# Fitting a nanobody to a BamD-like protein

How can a binder cover exposed aromatic rings when charged and polar side chains lie all around them? Burying a ring is generally favorable, but a polar group that loses its water needs a new partner. That is the problem at this largely helical site on an outer membrane lipoprotein BamD-like domain-containing protein from unclassified Elusimicrobiota.

The target sequence, possibly a single domain, is: MKKLIVLVLIFGGLWSYASRRFNFSDILAYAKKHQSSSWAPKVVYSVGLVYYQRAEYAKSQEAFTQLLTDYPTGQYTPKALLRLSEVAEETRDFEAARTALSRFFEEYPDHPDIQLAQKRYELVRNH

The starting nanobody is: QVQLQESGGGLVQPGGSLRLSCAASGSISDGDIVGWYRQAPGKQREPVAISLDEGHPNYAEPVKGRFTISRDNAQNKVYLQMNSLKPEDTAVYYCWLLRPGQKSPSWGQGTQVTVSS

This is the structural model for those sequences.
């Protein structure tokens, strides 16, 4: 009885710990394998957002970098530039933040989020 | 909303130089982002030069080393110095400005630059 209860508590604790550390790397790899599919850029973008919301900034940056590498243009590309600048700011990588925003201004001068991009630039310009 | 007016375009021979000016209807400050874009016939508008502030100009690869963006905030002007002009530089050149609090960027009407023999 007591041995079984202890084993159940250890297993439940290990499972809870492992599930909280879910890694979307297999999902990112699957999306890269299906890179030409219309759904793939949305999935990569969403994984980047989930990692950002979890404050897993290195993994978030990796996801947005994959998106920008695999989709230099596209529906999610300007959004990913803005997100990459946000992630880079959180890690105090201000050069990366400014580089992402400079590319946004160059490639998307009429984008509806251009004012947001400028506000983000003001936060990082003097670092 | 700031209004922009380009001038200084024209016809020039290959290897020649032009200086484009962009007059702003309001003050230009260090926080303003300014740029030059161009559109050749049948092509999409493309970036030429962008100045995020006084010290951080970026240039498109075809124009690096030949073009220089600058600004005179006291005169409310943005400039594009174009040297060693080539026929492929032929386009309408547009001034662009984005300032804090502005809902959308300001565009100029464009000035024609033609480089031919």

Numbering is sequential along each chain, with no antibody scheme. All structures and binding effects here are computed estimates, untested by experiment. Each step mutates the template, meaning the best design so far, and is compared with it.

## Step 1: D32V/I50N

The binder's Asp32, in CDR1, grazes the target's Gln118, while Ile50, in CDR2, rests against the target's Phe105 and Glu106. Does D32V/I50N improve predicted binding?

No, it declines sharply, and the model cannot place the binder reliably. A polar amide is probably a poor cover for Phe105, though the paired mutations cannot be judged separately.

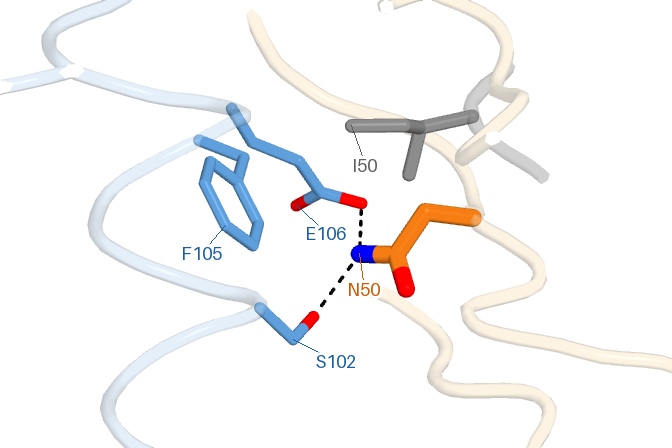
I50N near the target's Ser102, Phe105 and Glu106, with the old side chain gray, the new one orange and target residues blue. Each close-up shows one of several predicted models, with close polar atoms joined by dashes; the description keeps to bonds found in a majority of the models.

## Step 2: I33N

The binder's Ile33, in CDR1, lies against the target's Phe105 and Gln118. Is any binding benefit expected from I33N?

None. It is a large predicted liability, leaving no trustworthy arrangement of the complex. Asparagine is not much smaller than isoleucine, but presumably lacks the nonpolar surface and shape that fit beside the ring.

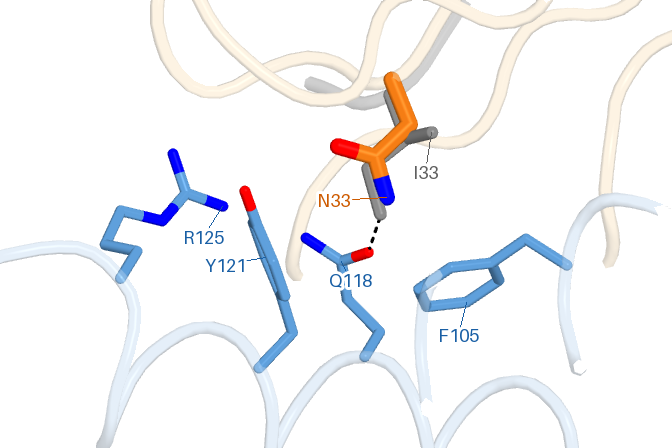
I33N with the target's Phe105, Gln118, Tyr121 and Arg125.

## Step 3: R99Q

In CDR3, the binder's Arg99 only brushes the target's Gln118. Does R99Q reduce predicted affinity?

Yes, greatly. Gln99 makes the same marginal contact, but the binder's Pro100 leaves Gln118 and its Asn58 loses a hydrogen bond to the target's Ser102. The effect may be indirect, since the local contacts do not explain it.

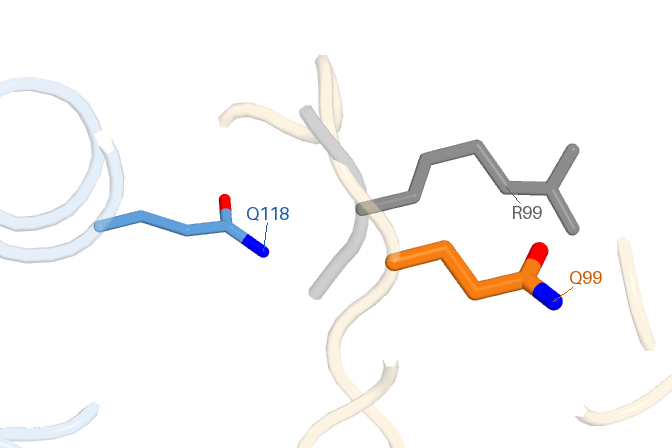
R99Q beside the target's Gln118.

## Step 4: I33L

I33L replaces the binder's Ile33, which meets the target's Phe105 and Gln118, with its isomer. Is modeled binding better?

No, it is far worse, and the binder's placement becomes uncertain. Leucine is similarly greasy but branches farther from the backbone. Taken with I33N, this suggests that the position needs isoleucine's particular shape.

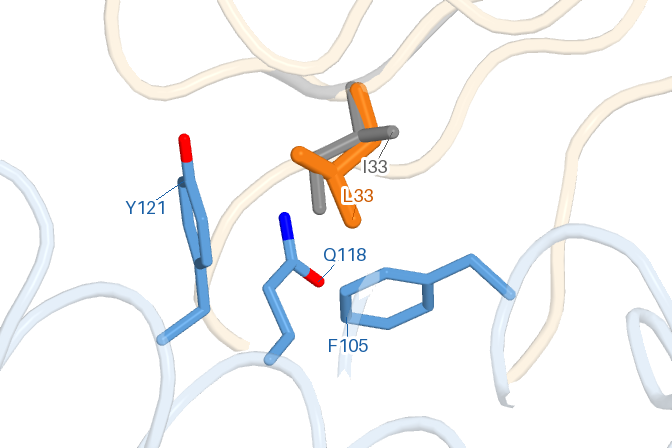
I33L with the target's Phe105, Gln118 and Tyr121.

## Step 5: H56R/Q102A

The binder's His56, in CDR2, has no consistent target contact, and its Gln102, in CDR3, hydrogen-bonds through its backbone to the target's Gln115. Does H56R/Q102A offer any benefit?

Yes, a clear predicted benefit, and this becomes the template. Ala102 keeps the backbone bond. Arg56 lies along the target's Arg98 and hydrogen-bonds to the target's Tyr121 and the backbone of its Arg125. Those contacts may outweigh the repulsion between neighboring positive charges, although this step alone cannot divide the credit.

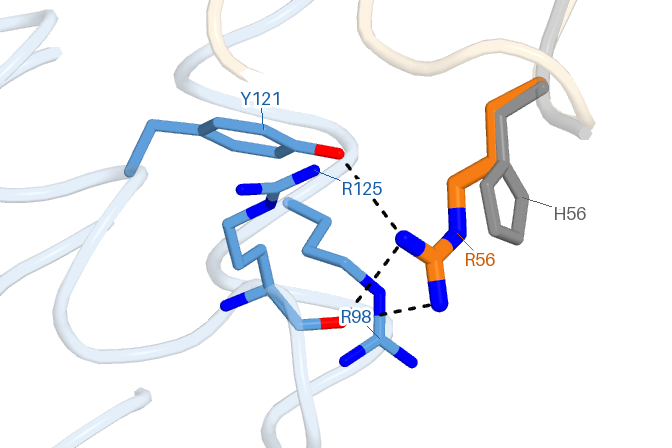
H56R among the target's Arg98, Tyr121 and Arg125.

## Step 6: N58H

The binder's Asn58, in CDR2, hydrogen-bonds to the target's Ser102. Does N58H lower the computed affinity?

Yes, it does. His58 touches the target's Ser102 and Arg103 and bonds to its Glu106, but the binder's Arg56 loses its bond to the target's Tyr121, and Asp30 its bond to the target's Arg125. The bulkier ring may gain local contacts at its neighbors' expense.

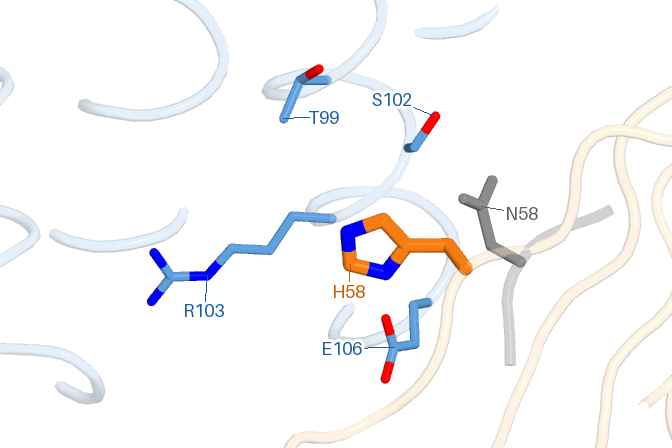
N58H with the target's Thr99, Ser102, Arg103 and Glu106.

## Step 7: E54D/N58H

The binder's Glu54, in CDR2, makes no lasting target contact, while Asn58 bonds to the target's Ser102. Does E54D/N58H strengthen predicted binding?

No, it weakens it greatly. Asp54 only skims the target's Arg125, and His58 its Glu106. The binder shifts, breaking the salt bridge from its Arg45 to the target's Asp110 and drawing Leu52 off Ser102. The drop exceeds that of N58H alone, so shortening residue 54 probably adds to the cost.

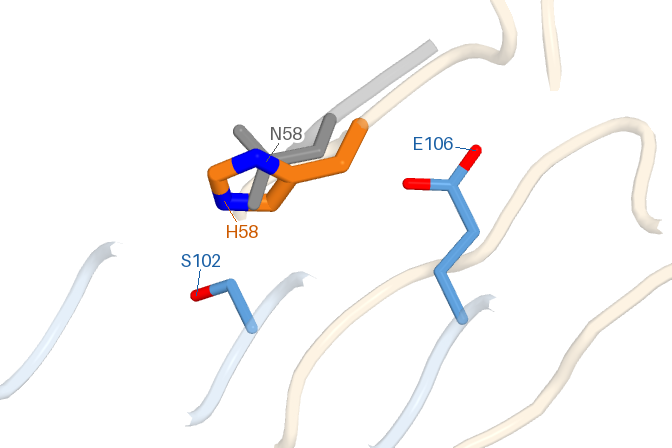
N58H near the target's Ser102 and Glu106.

## Step 8: R56H

The binder's Arg56 reaches the target's Arg98, Tyr121 and Arg125. Is there a modeled advantage in R56H, which restores histidine while keeping Ala102?

None. It is a large predicted setback. His56 finds no stable partner, and the binder's Trp96 loses contact with the target's Phe105. This reversal points to arginine, probably through its reach, as the main source of the gain in step 5.

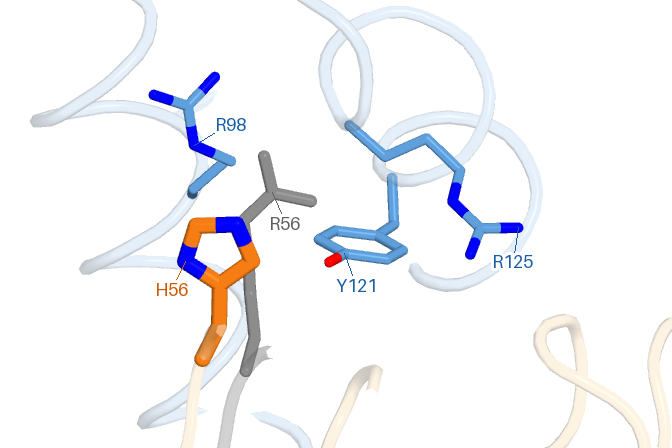
R56H with the target's Arg98, Tyr121 and Arg125.

## Step 9: N58H/R99Q

The binder's Asn58 bonds to the target's Ser102, and Arg99 lightly touches the target's Gln118. Does N58H/R99Q reduce the expected affinity?

Yes, plainly. His58 meets Ser102 and bonds to the target's Glu106, and the backbone of Gln99 bonds to Gln118, but the binder's Arg56 comes away from the target's Arg98. The loss is milder than R99Q caused in the starting design, so these effects do not seem simply to add.

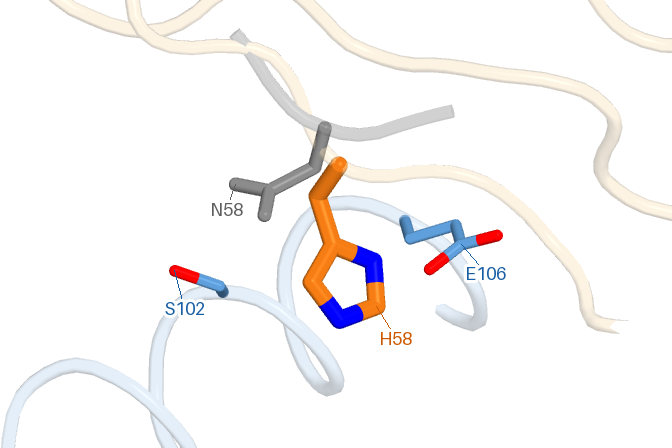
N58H beside the target's Ser102 and Glu106.

## Step 10: R56L

R56L puts a nonpolar side chain where the binder's Arg56 meets the target's Arg98, Tyr121 and Arg125. Does predicted binding improve?

No, it falls steeply, with no dependable model of the complex. Leucine removes the like-charge pairing, but it is shorter and its side chain cannot hydrogen-bond. With histidine also faring poorly, length combined with a polar tip seems to matter.

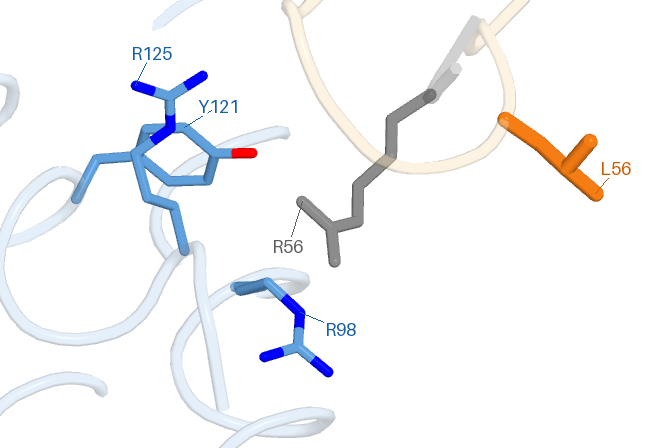
R56L overlaid on the template's pose, with the target's Arg98, Tyr121 and Arg125.

## Step 11: D53E/N58L

In CDR2, the binder's Asp53 hydrogen-bonds to the target's Tyr121 and forms a salt bridge with its Arg125, while Asn58 bonds to the target's Ser102. Does D53E/N58L bring any predicted gain?

No, it brings a heavy loss, and the model settles on no convincing position. Glutamate may carry the charge too far out, and leucine cannot replace an amide's hydrogen bond. Either could be responsible.

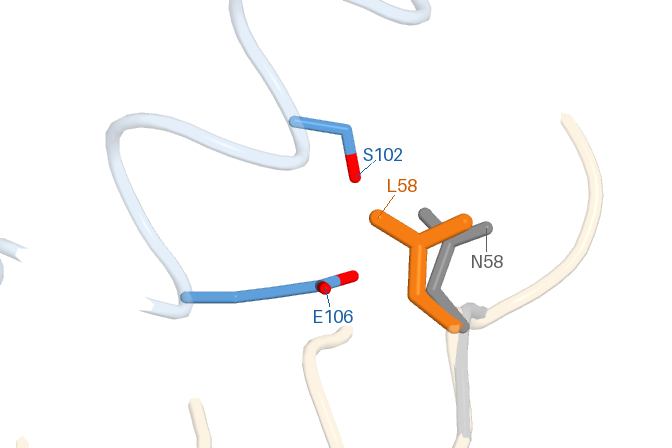
N58L overlaid on the template's pose, with the target's Ser102 and Glu106.

## Step 12: V34A/R56H

The binder's Val34, in CDR1, has no regular target contact, whereas Arg56 engages the target's Arg98, Tyr121 and Arg125. Does V34A/R56H weaken modeled affinity?

Yes, it does. Neither new residue holds a contact, and the binder loses backbone bonds to the target's Arg125 and Gln115. Removing arginine is the likely cause, though the contacts do not show why the drop is smaller than with R56H alone.

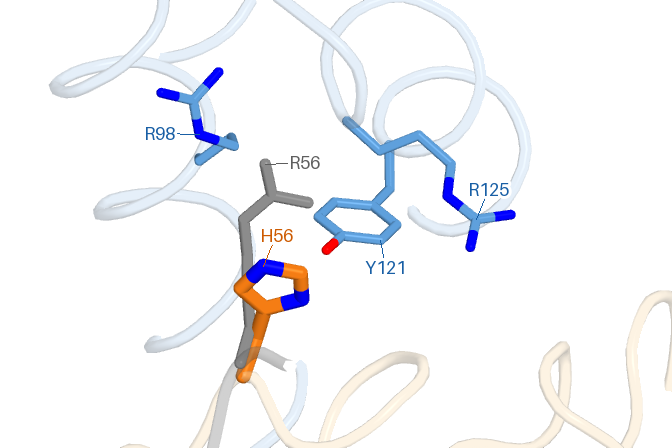
R56H near the target's Arg98, Tyr121 and Arg125.

## Step 13: D30L/I50V

The backbone of the binder's Asp30, in CDR1, bonds to the target's Arg125, and Ile50 covers the target's Phe105 and Glu106. Is D30L/I50V predicted to bind better?

No, worse. Val50 keeps the same partners, but Leu30 only grazes Arg125, and the binder's Arg56 loses its hydrogen bonds. Removing an acid near Arg125 or trimming the cover over Phe105 could each contribute.

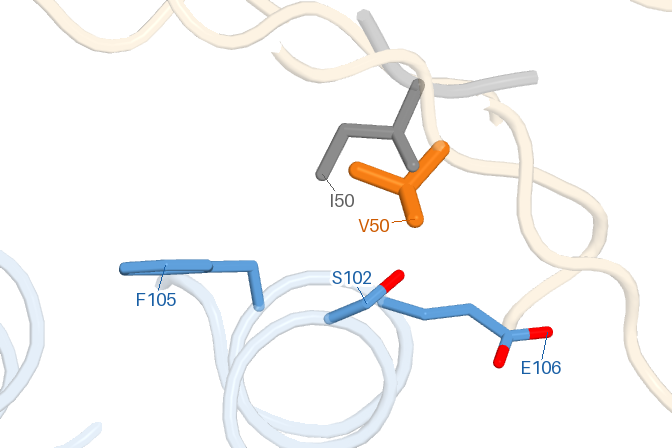
I50V with the target's Ser102, Phe105 and Glu106.

## Step 14: V34A

V34A alone shortens the binder's Val34, which has no persistent partner on the target. Is any benefit predicted?

No benefit, and no harm. Ala34 also stays clear of the target, which probably explains the tolerance. The template keeps valine.

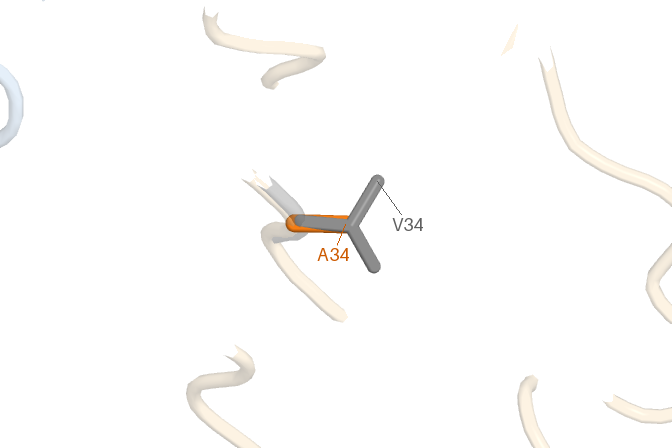
V34A, with no target residue close enough to draw.

## Step 15: P57T

The binder's Pro57 sits in CDR2 between Arg56 and Asn58, without a steady target contact. Does P57T reduce predicted affinity?

No, it raises it, and this becomes the template. Thr57 makes no steady contact either, but its surroundings adjust. The binder's framework Tyr37 trades a bond to the backbone of the target's Phe105 for bonds to the backbone of Glu106 and Glu107. The binder's Gly101 gains a backbone bond to the target's Gln115, while Asp30 lets go of the target's Arg125 and Asn58 of its Ser102. Releasing proline's backbone constraint may let the binder settle better, but the contacts alone do not establish this.

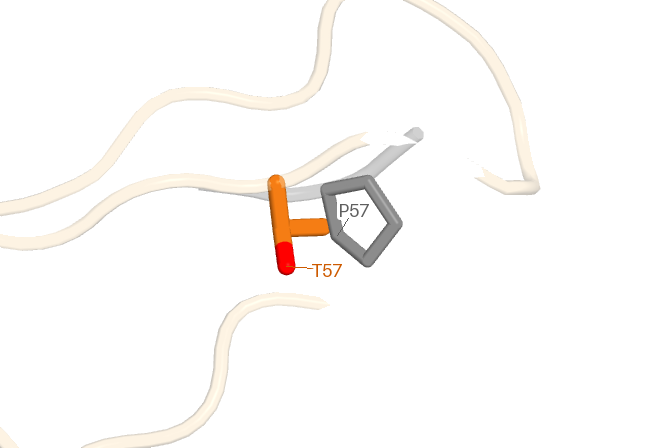
P57T, with no target residue within drawing range.

## Step 16: L52G

The binder's Leu52, in CDR2, nestles against the target's Ser102, Phe105 and Tyr121. Does L52G improve computed binding?

No, it declines drastically, and no reliable pose emerges. Glycine presumably leaves a gap beside both aromatic rings and may also loosen the loop.

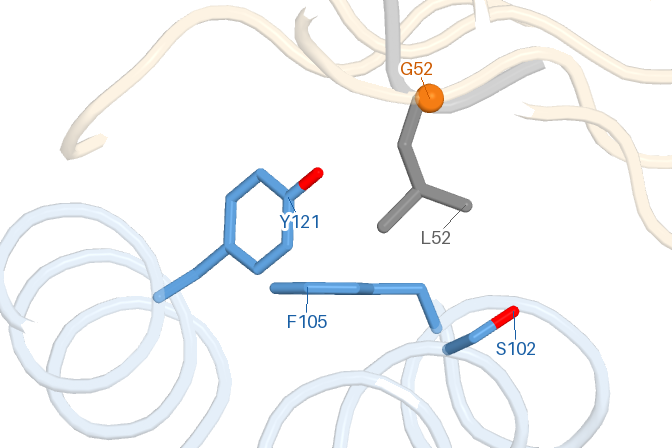
L52G overlaid on the template's pose, with the target's Ser102, Phe105 and Tyr121.

## Step 17: N58D

In the current template, the binder's Asn58 touches and hydrogen-bonds to the target's Glu106. Is any binding benefit expected from N58D?

None. It is a severe predicted liability, and the binder cannot be positioned with confidence. Aspartate keeps the shape but swaps a hydrogen-bond donor for a negative charge, which probably repels Glu106.

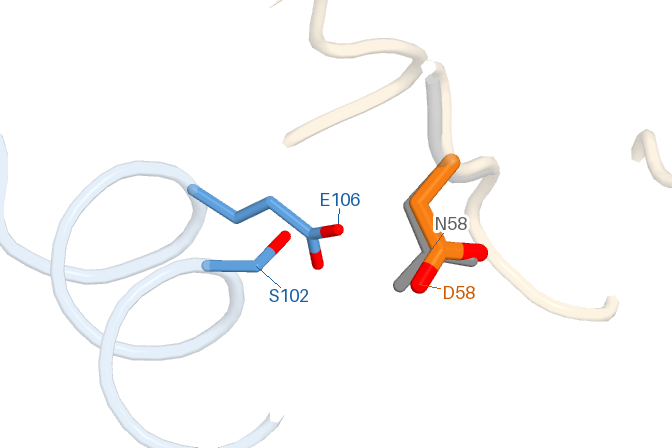
N58D overlaid on the template's pose, with the target's Ser102 and Glu106.

## What this target asks of a binder

The best design overall carries H56R/P57T/Q102A. It is predicted to bind better than the start, with moderate confidence in its modeled interface.

Its sequence is: QVQLQESGGGLVQPGGSLRLSCAASGSISDGDIVGWYRQAPGKQREPVAISLDEGRTNYAEPVKGRFTISRDNAQNKVYLQMNSLKPEDTAVYYCWLLRPGAKSPSWGQGTQVTVSS

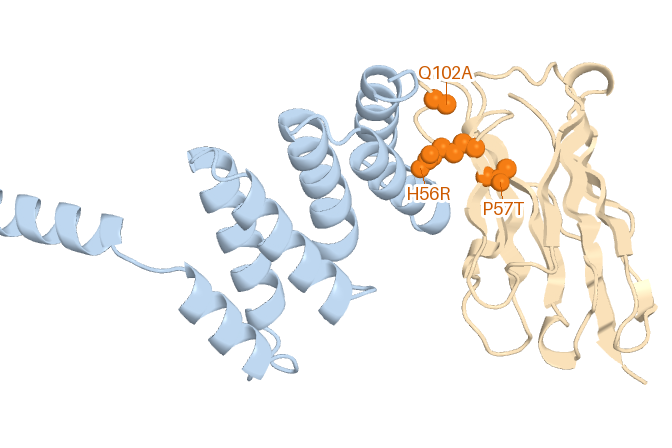
The final complex, with the target pale blue, the binder pale orange and side chains that differ from the start as orange spheres.

The predictions favor a closely fitted nonpolar cover over the target's Phe105, supplied by the binder's Ile33, Ile50, Leu52, Trp96 and Leu98. Isoleucine's shape appears important at 33, and a substantial side chain at 52.

Around that core, they favor well-placed polar groups. The binder's Asp53 pairs with the target's Tyr121 and Arg125, and position 58 does best with a small neutral amide beside the target's Glu106. Position 56 prefers arginine despite lying against the target's Arg98, although its hydrogen bonds are absent from the final model. Threonine is preferred to proline at 57. The framework's Tyr37 and Trp107, never varied here, meet the target's stretch from Glu106 to Asp110, while the CDR3 backbone bonds to its Gln115 and Gln118.

The predictions argue against reshaping or hollowing out the nonpolar core, shortening residue 56, and putting an acid or a bulky ring at 58. They also favor keeping the binder's Arg99, a reminder that a residue with little direct contact is not necessarily free to change.